The surface this nanobody covers on its target, a KOW domain-containing protein from Bacteroidales, combines strands bearing aromatic side chains with loops that mix hydrophobic, polar and acidic residues.

Target sequence: MATAKFKTNDRVTIVSNSLQPQYKGKVGKIKKVYASFSDNDAEEREFFYRVEVDNTVLKGIACDSDLQPA

Starting nanobody: QVQLVETGGGSVQAGDSLTLSCAASERLSNLYAEGWYRQVPGKEREPVAALSLKKGKRNYADSVEGRFTISRDNAKNTMYLRMSSLKPEDTAVYYCAALPRHGDSWFDLYWGQGTQVTVSS

In silico complex, binder last:
Amino acid sequence: MATAKFKTNDRVTIVSNSLQPQYKGKVGKIKKVYASFSDNDAEEREFFYRVEVDNTVLKGIACDSDLQPA
Amino acid sequence: QVQLVETGGGSVQAGDSLTLSCAASERLSNLYAEGWYRQVPGKEREPVAALSLKKGKRNYADSVEGRFTISRDNAKNTMYLRMSSLKPEDTAVYYCAALPRHGDSWFDLYWGQGTQVTVSS
């Protein structure tokens, strides 16, 4: 069963952000982790992340490829 | 901008069926996925069912598999959750969610305001 790459309060670097491009390269903190769904195919389980930068929760959510460890 | 509105909630008895609807205020472009979540007070929202619009795949939480069916009417821009064989443990506020993709990265995430489902034994 797949597990999330990041957990709440992890520090991350924002690799890309089409919604708010000014945050590319900034360091943020994982605010919340969303499992896309529970299912019988663990390879298709996806996780999404709410990210906060400087006490501002960013718009939208990121997937694994939008973030890297800080 | 986009608003999701759930309808169809209510109070029913164990064993009953109920269908929830989620209508979007406008057609979403690049919709990656949509689904239903539920929340019991004091706990996190948990996924219940999801539809990957790109592949048409439906996925369900183990606790509802075989009892719940997610579907979509594209002409009405409306998603449904048909719930059968309801149990008291299904009591929760049900939220629909939509994940349109924005550009090459990140997603918008839209939630409905929720609809209460209460199942009495």

All structures and binding effects here are computed estimates that only experiments could confirm. Numbering is sequential along each chain, with no antibody scheme. Every mutation is made in the binder, on the best design so far, called the incumbent.

Q: What happens with arginine in place of Ser105 and tyrosine in place of Leu109, both in CDR3?

A: Predicted binding is weaker, and the mutant cannot be placed reliably. Ser105 hydrogen-bonds to target Ser18, while Leu109 rests against target Tyr34 and Ile61. Larger side chains may crowd either site.

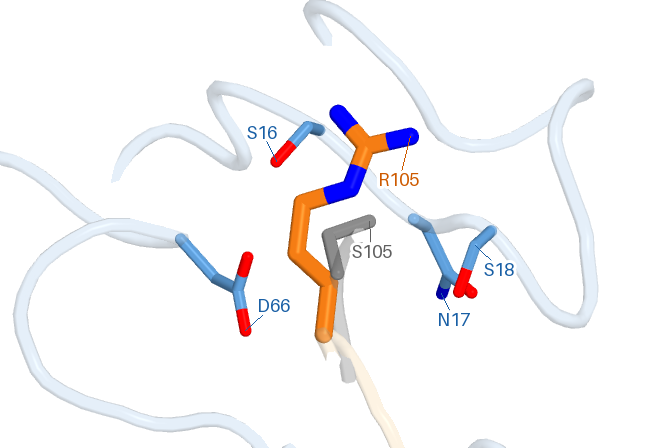
Arginine (orange) in place of Ser105 (gray), with target Ser16, Asn17, Ser18 and Asp66 (blue). Throughout, dashed lines are the polar contacts of just the one model drawn; the description keeps to bonds found in a majority of the models.

Q: What about threonine in place of His102, glycine in place of Trp106 and leucine in place of Phe107?

A: The predicted effect is negative, leaving the binding position uncertain. Trp106 nestles among target Leu19, Val51, Leu58 and Ile61, a hydrophobic patch that glycine cannot fill, though the other CDR3 mutations may also contribute.

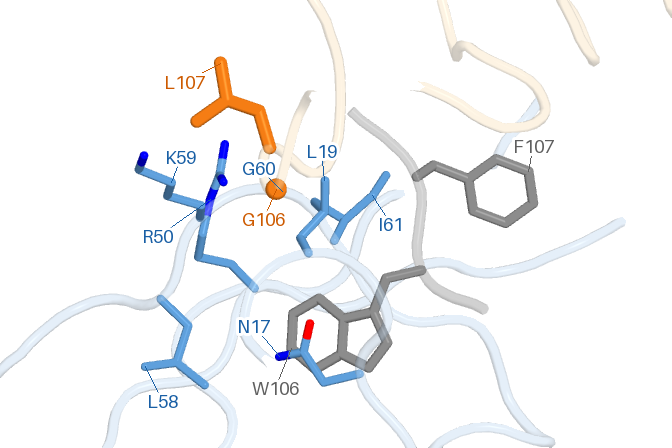
Glycine in place of Trp106 and leucine in place of Phe107, overlaid on the earlier pose, with target Leu19, Leu58 and Ile61.

Q: How does glycine in place of both Ser105 and Trp106 fare?

A: It is predicted to diminish binding, and no dependable complex emerges. The serine hydroxyl that bonds to target Ser18 disappears along with the tryptophan ring, and consecutive glycines may loosen CDR3.

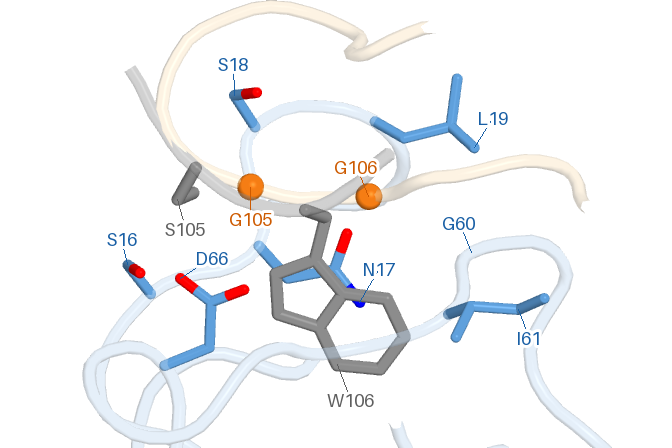
Glycine in place of Ser105 and Trp106, with target Ser18, Ile61 and Asp66.

Q: What follows from leucine in place of Ala50, tyrosine in place of Gly103 and lysine in place of Ser105?

A: Predicted binding is weaker, with no trustworthy placement. Ala50 in CDR2 meets target Phe37, and the other two lie by target Ser18. All three grow, so crowding is plausible.

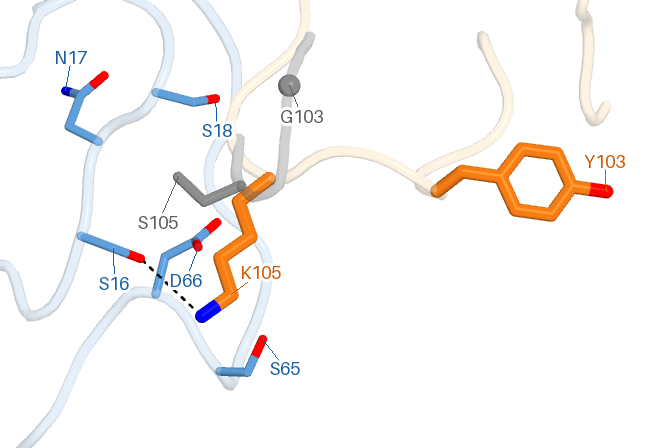
Lysine in place of Ser105 and tyrosine in place of Gly103, with target Ser16, Ser18 and Asp66.

Q: What does asparagine in place of Asp108 do in CDR3?

A: It is predicted to boost binding, making this mutant the incumbent. Aspartate only grazes target Leu19 and Gly60, whereas asparagine settles against Leu19, perhaps because a small neutral amide better suits a hydrophobic neighbor. Trp106 also reaches target Ile14, while Ser105 loses a hydrogen bond to target Ser18.

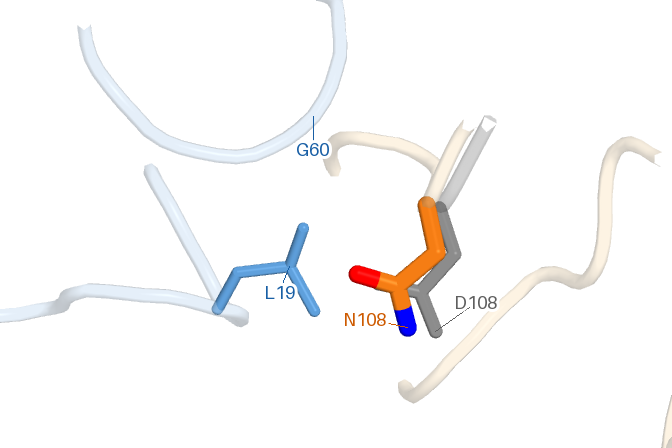
Asparagine in place of Asp108, with target Leu19 and Gly60.

Q: What about leucine in place of Ala33, tryptophan in place of Ser52 and arginine in place of Gly103?

A: The predicted effect is negative. Only the tryptophan finds steady partners, target Ser38 and Asp39. Meanwhile, hydrogen bonds from Tyr32 to target Glu46 and from His102 to target Ser18 vanish, possibly outweighing that gain.

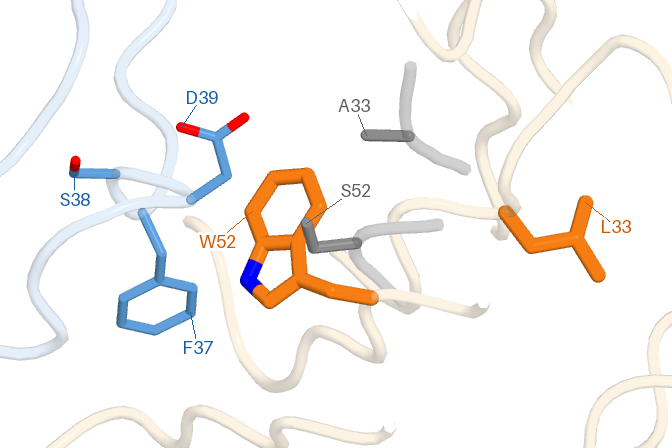
Tryptophan in place of Ser52 and leucine in place of Ala33, with target Phe37, Ser38 and Asp39.

Q: How do isoleucine in place of Leu99, serine in place of Gly103 and glycine in place of Trp106 fare?

A: Predicted binding is far weaker, and the complex is poorly defined. Losing tryptophan's broad contact, including target Ile14 and Val51, is the likeliest cause, although this mutant does not isolate it.

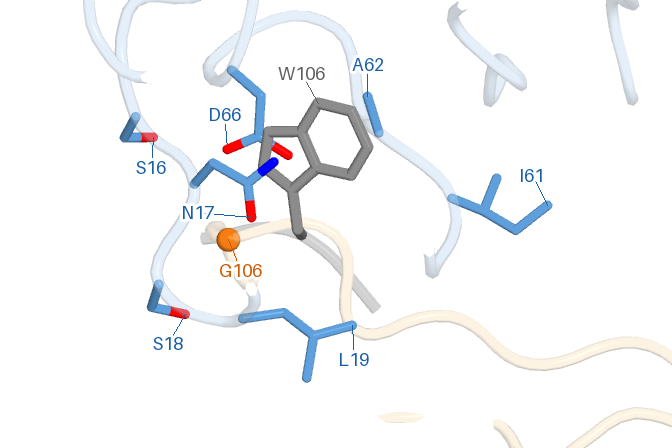
Glycine in place of Trp106, with target Leu19, Ile61 and Asp66.

Q: And glycine in place of both Ser105 and Trp106, plus leucine in place of Phe107?

A: These are predicted to diminish binding greatly, with no reliable arrangement. The original stretch grips target Ser18, Ile61 and Phe48, and probably loses that hold without its hydroxyl and aromatic rings.

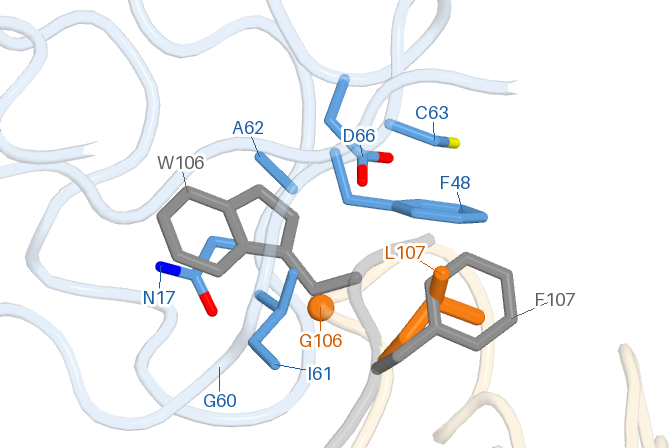
Glycine in place of Trp106 and leucine in place of Phe107, with target Phe48, Ile61 and Cys63.

Q: What comes of glutamate in place of Ala33, glutamine in place of Lys57 and leucine in place of Phe107?

A: Predicted binding is weaker. Glu33 and Gln57 add hydrogen bonds along target Phe37 to Asp39. However, Leu107 lacks the ring's contacts with target Phe48 and Cys63, and framework Tyr37 loses its bond to target Ala35. The polar gains apparently cannot compensate.

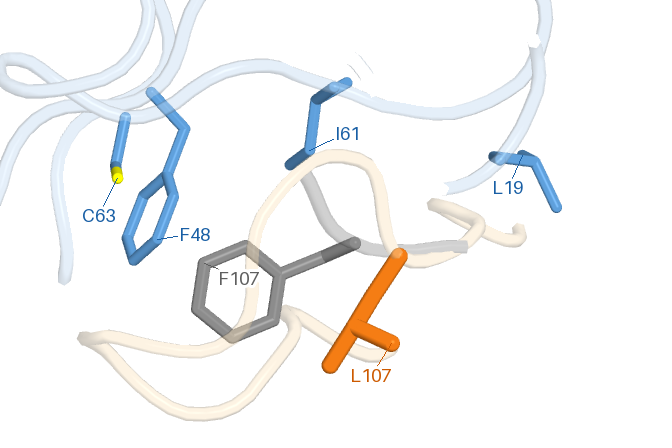
Leucine in place of Phe107, with target Phe48, Ile61 and Cys63.

Q: What about isoleucine in place of Ala33 in CDR1 and glycine in place of Asp104 in CDR3?

A: The predicted effect is strongly negative. Ile33 merely brushes target Ser36 and Phe37. His102 loses its backbone bond to target Ser18 and Asn108 leaves target Leu19, suggesting that CDR3 shifts.

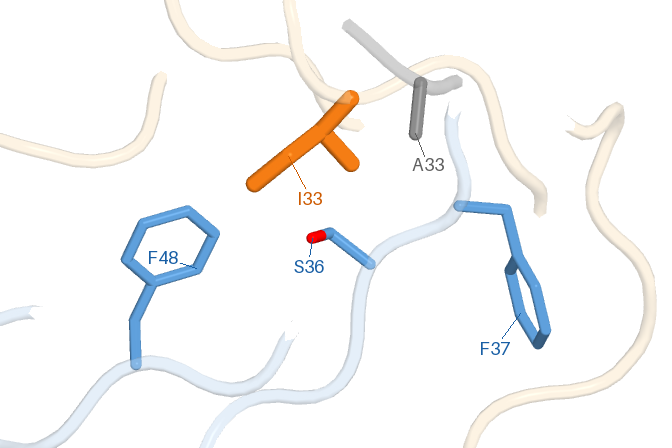
Isoleucine in place of Ala33, with the old binder overlaid on the new pose beside target Ser36, Phe37 and Phe48.

Q: What happens with proline in place of Ser52 and lysine in place of Asn108?

A: Predicted binding is much weaker, and placement is uncertain. Lysine puts a charge where asparagine meets target Leu19. Ser52 has no lasting contact, but proline could distort CDR2.

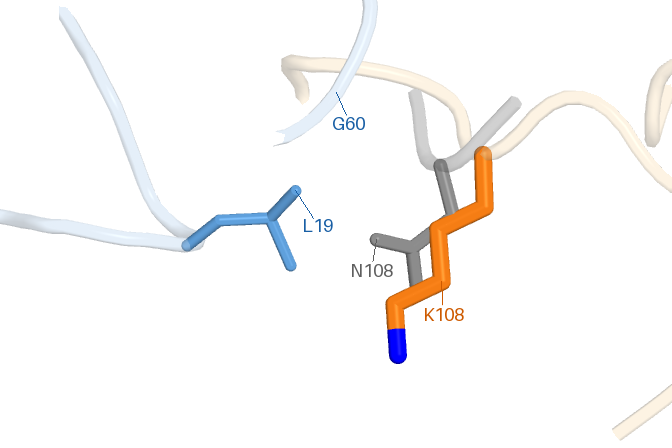
Lysine in place of Asn108, with target Leu19 and Gly60.

Q: How about asparagine in place of Ser105, glutamate in place of Phe107 and phenylalanine in place of Asn108?

A: Together they are predicted to diminish binding sharply, leaving no credible complex. Burying glutamate against target Phe48 would probably be costly, and Asn105 may disrupt serine's hydrogen bonds with target Ser16 to Ser18.

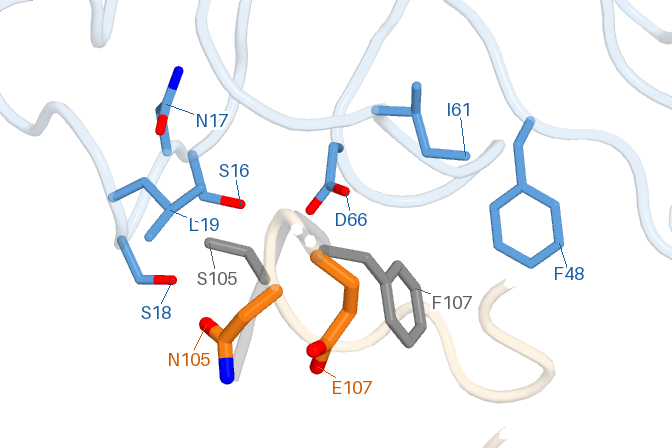
Asparagine in place of Ser105 and glutamate in place of Phe107, with target Ser16, Ser18 and Phe48.

Q: What does serine in place of Leu99 do?

A: Its predicted effect is strongly negative, and the binder finds no settled position. This CDR3 leucine lies against target Phe48 and Ile61, so a small polar replacement probably leaves a gap between hydrophobic surfaces.

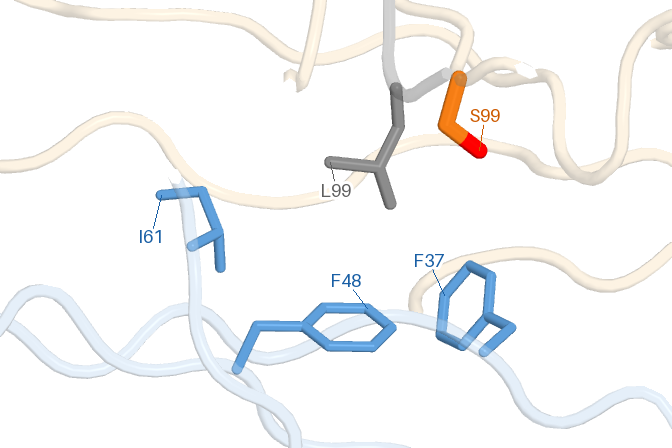
Serine in place of Leu99, with target Phe37, Phe48 and Ile61.

Q: What follows from phenylalanine in place of Ser52, serine in place of Lys55 and threonine in place of His102?

A: Predicted binding is stronger, and all three mutations enter the incumbent. Previously unengaged CDR2 positions join in: Phe52 covers target Phe37, Ser38 and Asp39, and Ser55 hydrogen-bonds to that aspartate. These gains may offset Thr102's looser contact with target Leu19 and the lost bond to target Ser18.

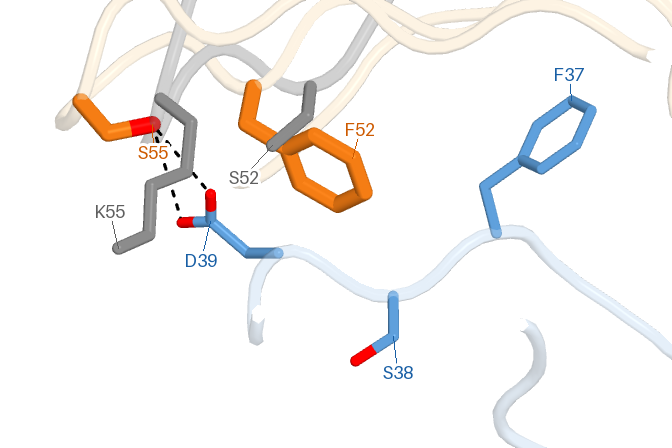
Phenylalanine in place of Ser52 and serine in place of Lys55, with target Phe37, Ser38 and Asp39.

Q: How does leucine in place of Phe107 fare alone?

A: Predicted binding is far weaker. Leucine still meets target Phe48, keeps the backbone bond to target Ile61 and even adds target Cys63, though Ser105 eases away from target Ser16. The contacts do not explain so large a drop; aromatic shape may matter.

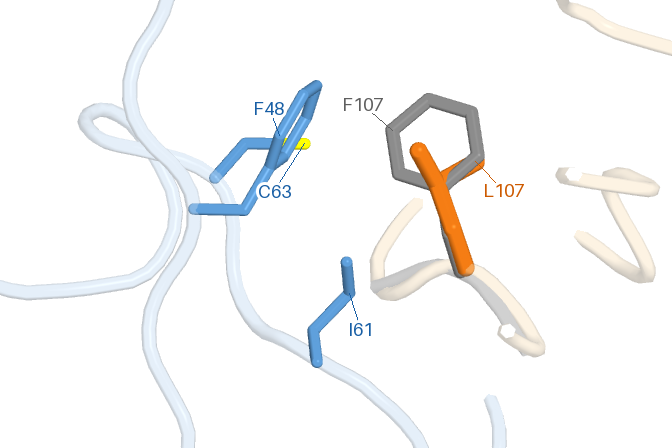
Leucine in place of Phe107, with target Phe48, Ile61 and Cys63.

Q: What about phenylalanine in place of Tyr32, leucine in place of Phe52 and tyrosine in place of Asn108?

A: They are predicted to diminish binding greatly. Phe32 remains peripheral and Tyr108 still meets target Leu19, but Leu52 gives up target Phe37 and Ser38. Ser105 also loses its bond to target Asn17, and either loss could contribute.

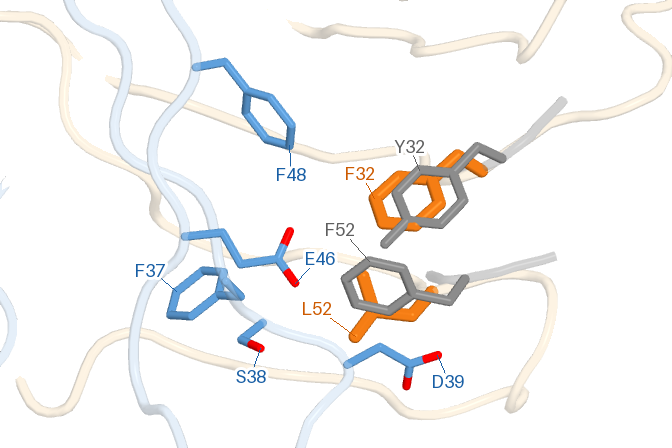
Leucine in place of Phe52 and phenylalanine in place of Tyr32, with target Phe37, Asp39 and Glu46.

Q: What happens with isoleucine in place of Leu99 and leucine in place of Pro100?

A: Predicted binding is far stronger, and this mutant becomes the incumbent. Ile99 keeps target Phe48, while Leu100, like proline, has no steady partner. Thr102 takes over target Leu19 from Trp106 and Asn108, and Phe107 closes against target Ile61 and Cys63. The pair may act indirectly by reshaping CDR3.

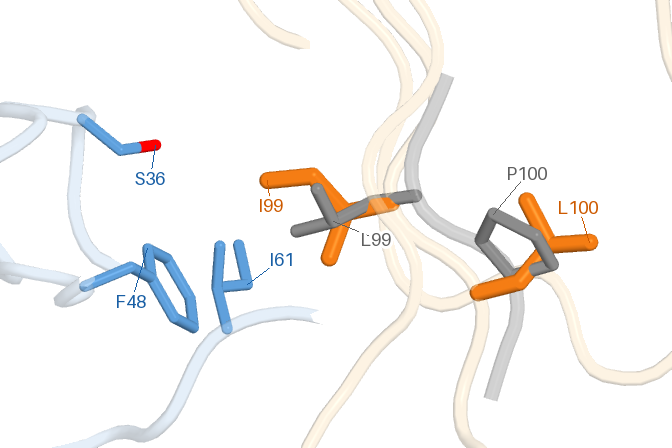
Isoleucine in place of Leu99 and leucine in place of Pro100, with target Ser36, Phe48 and Ile61.

This incumbent is the best design overall, with far stronger predicted binding than the start. It carries Phe52, Ser55, Ile99, Leu100, Thr102 and Asn108.

Final nanobody: QVQLVETGGGSVQAGDSLTLSCAASERLSNLYAEGWYRQVPGKEREPVAALFLKSGKRNYADSVEGRFTISRDNAKNTMYLRMSSLKPEDTAVYYCAAILRTGDSWFNLYWGQGTQVTVSS

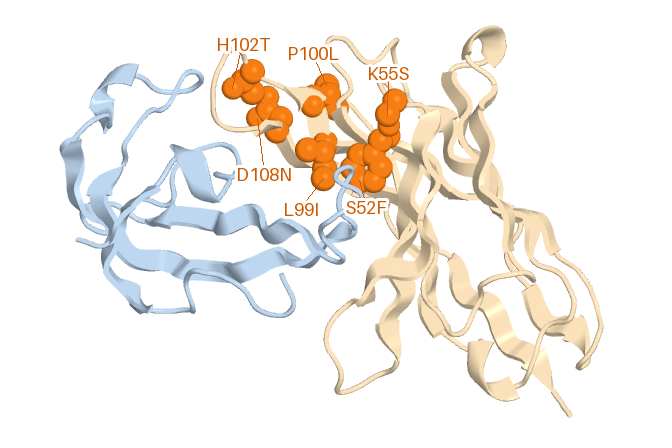
The final complex, with the target pale blue, the binder pale orange and side chains that differ from the start as orange spheres.

The predictions favor a hydrophobic core in CDR3: tryptophan at 106 against target Val51, Leu58 and Ile61, with phenylalanine at 107 and leucine or isoleucine at 99 against target Phe48. Around it, they favor small Ser105 for hydrogen bonding to target Ser18, neutral Asn108 and, together with Ile99, Leu100. In CDR2, aromatic Phe52 and polar Ser55 appear to suit target Phe37 to Asp39, though their separate effects are untested.

The clearest things to avoid are serine at binder position 99 and leucine at 107, each tested alone. Combined mutants also argue against glycine at 106, long charged side chains at 105, and new contacts that come at the expense of CDR3's grip.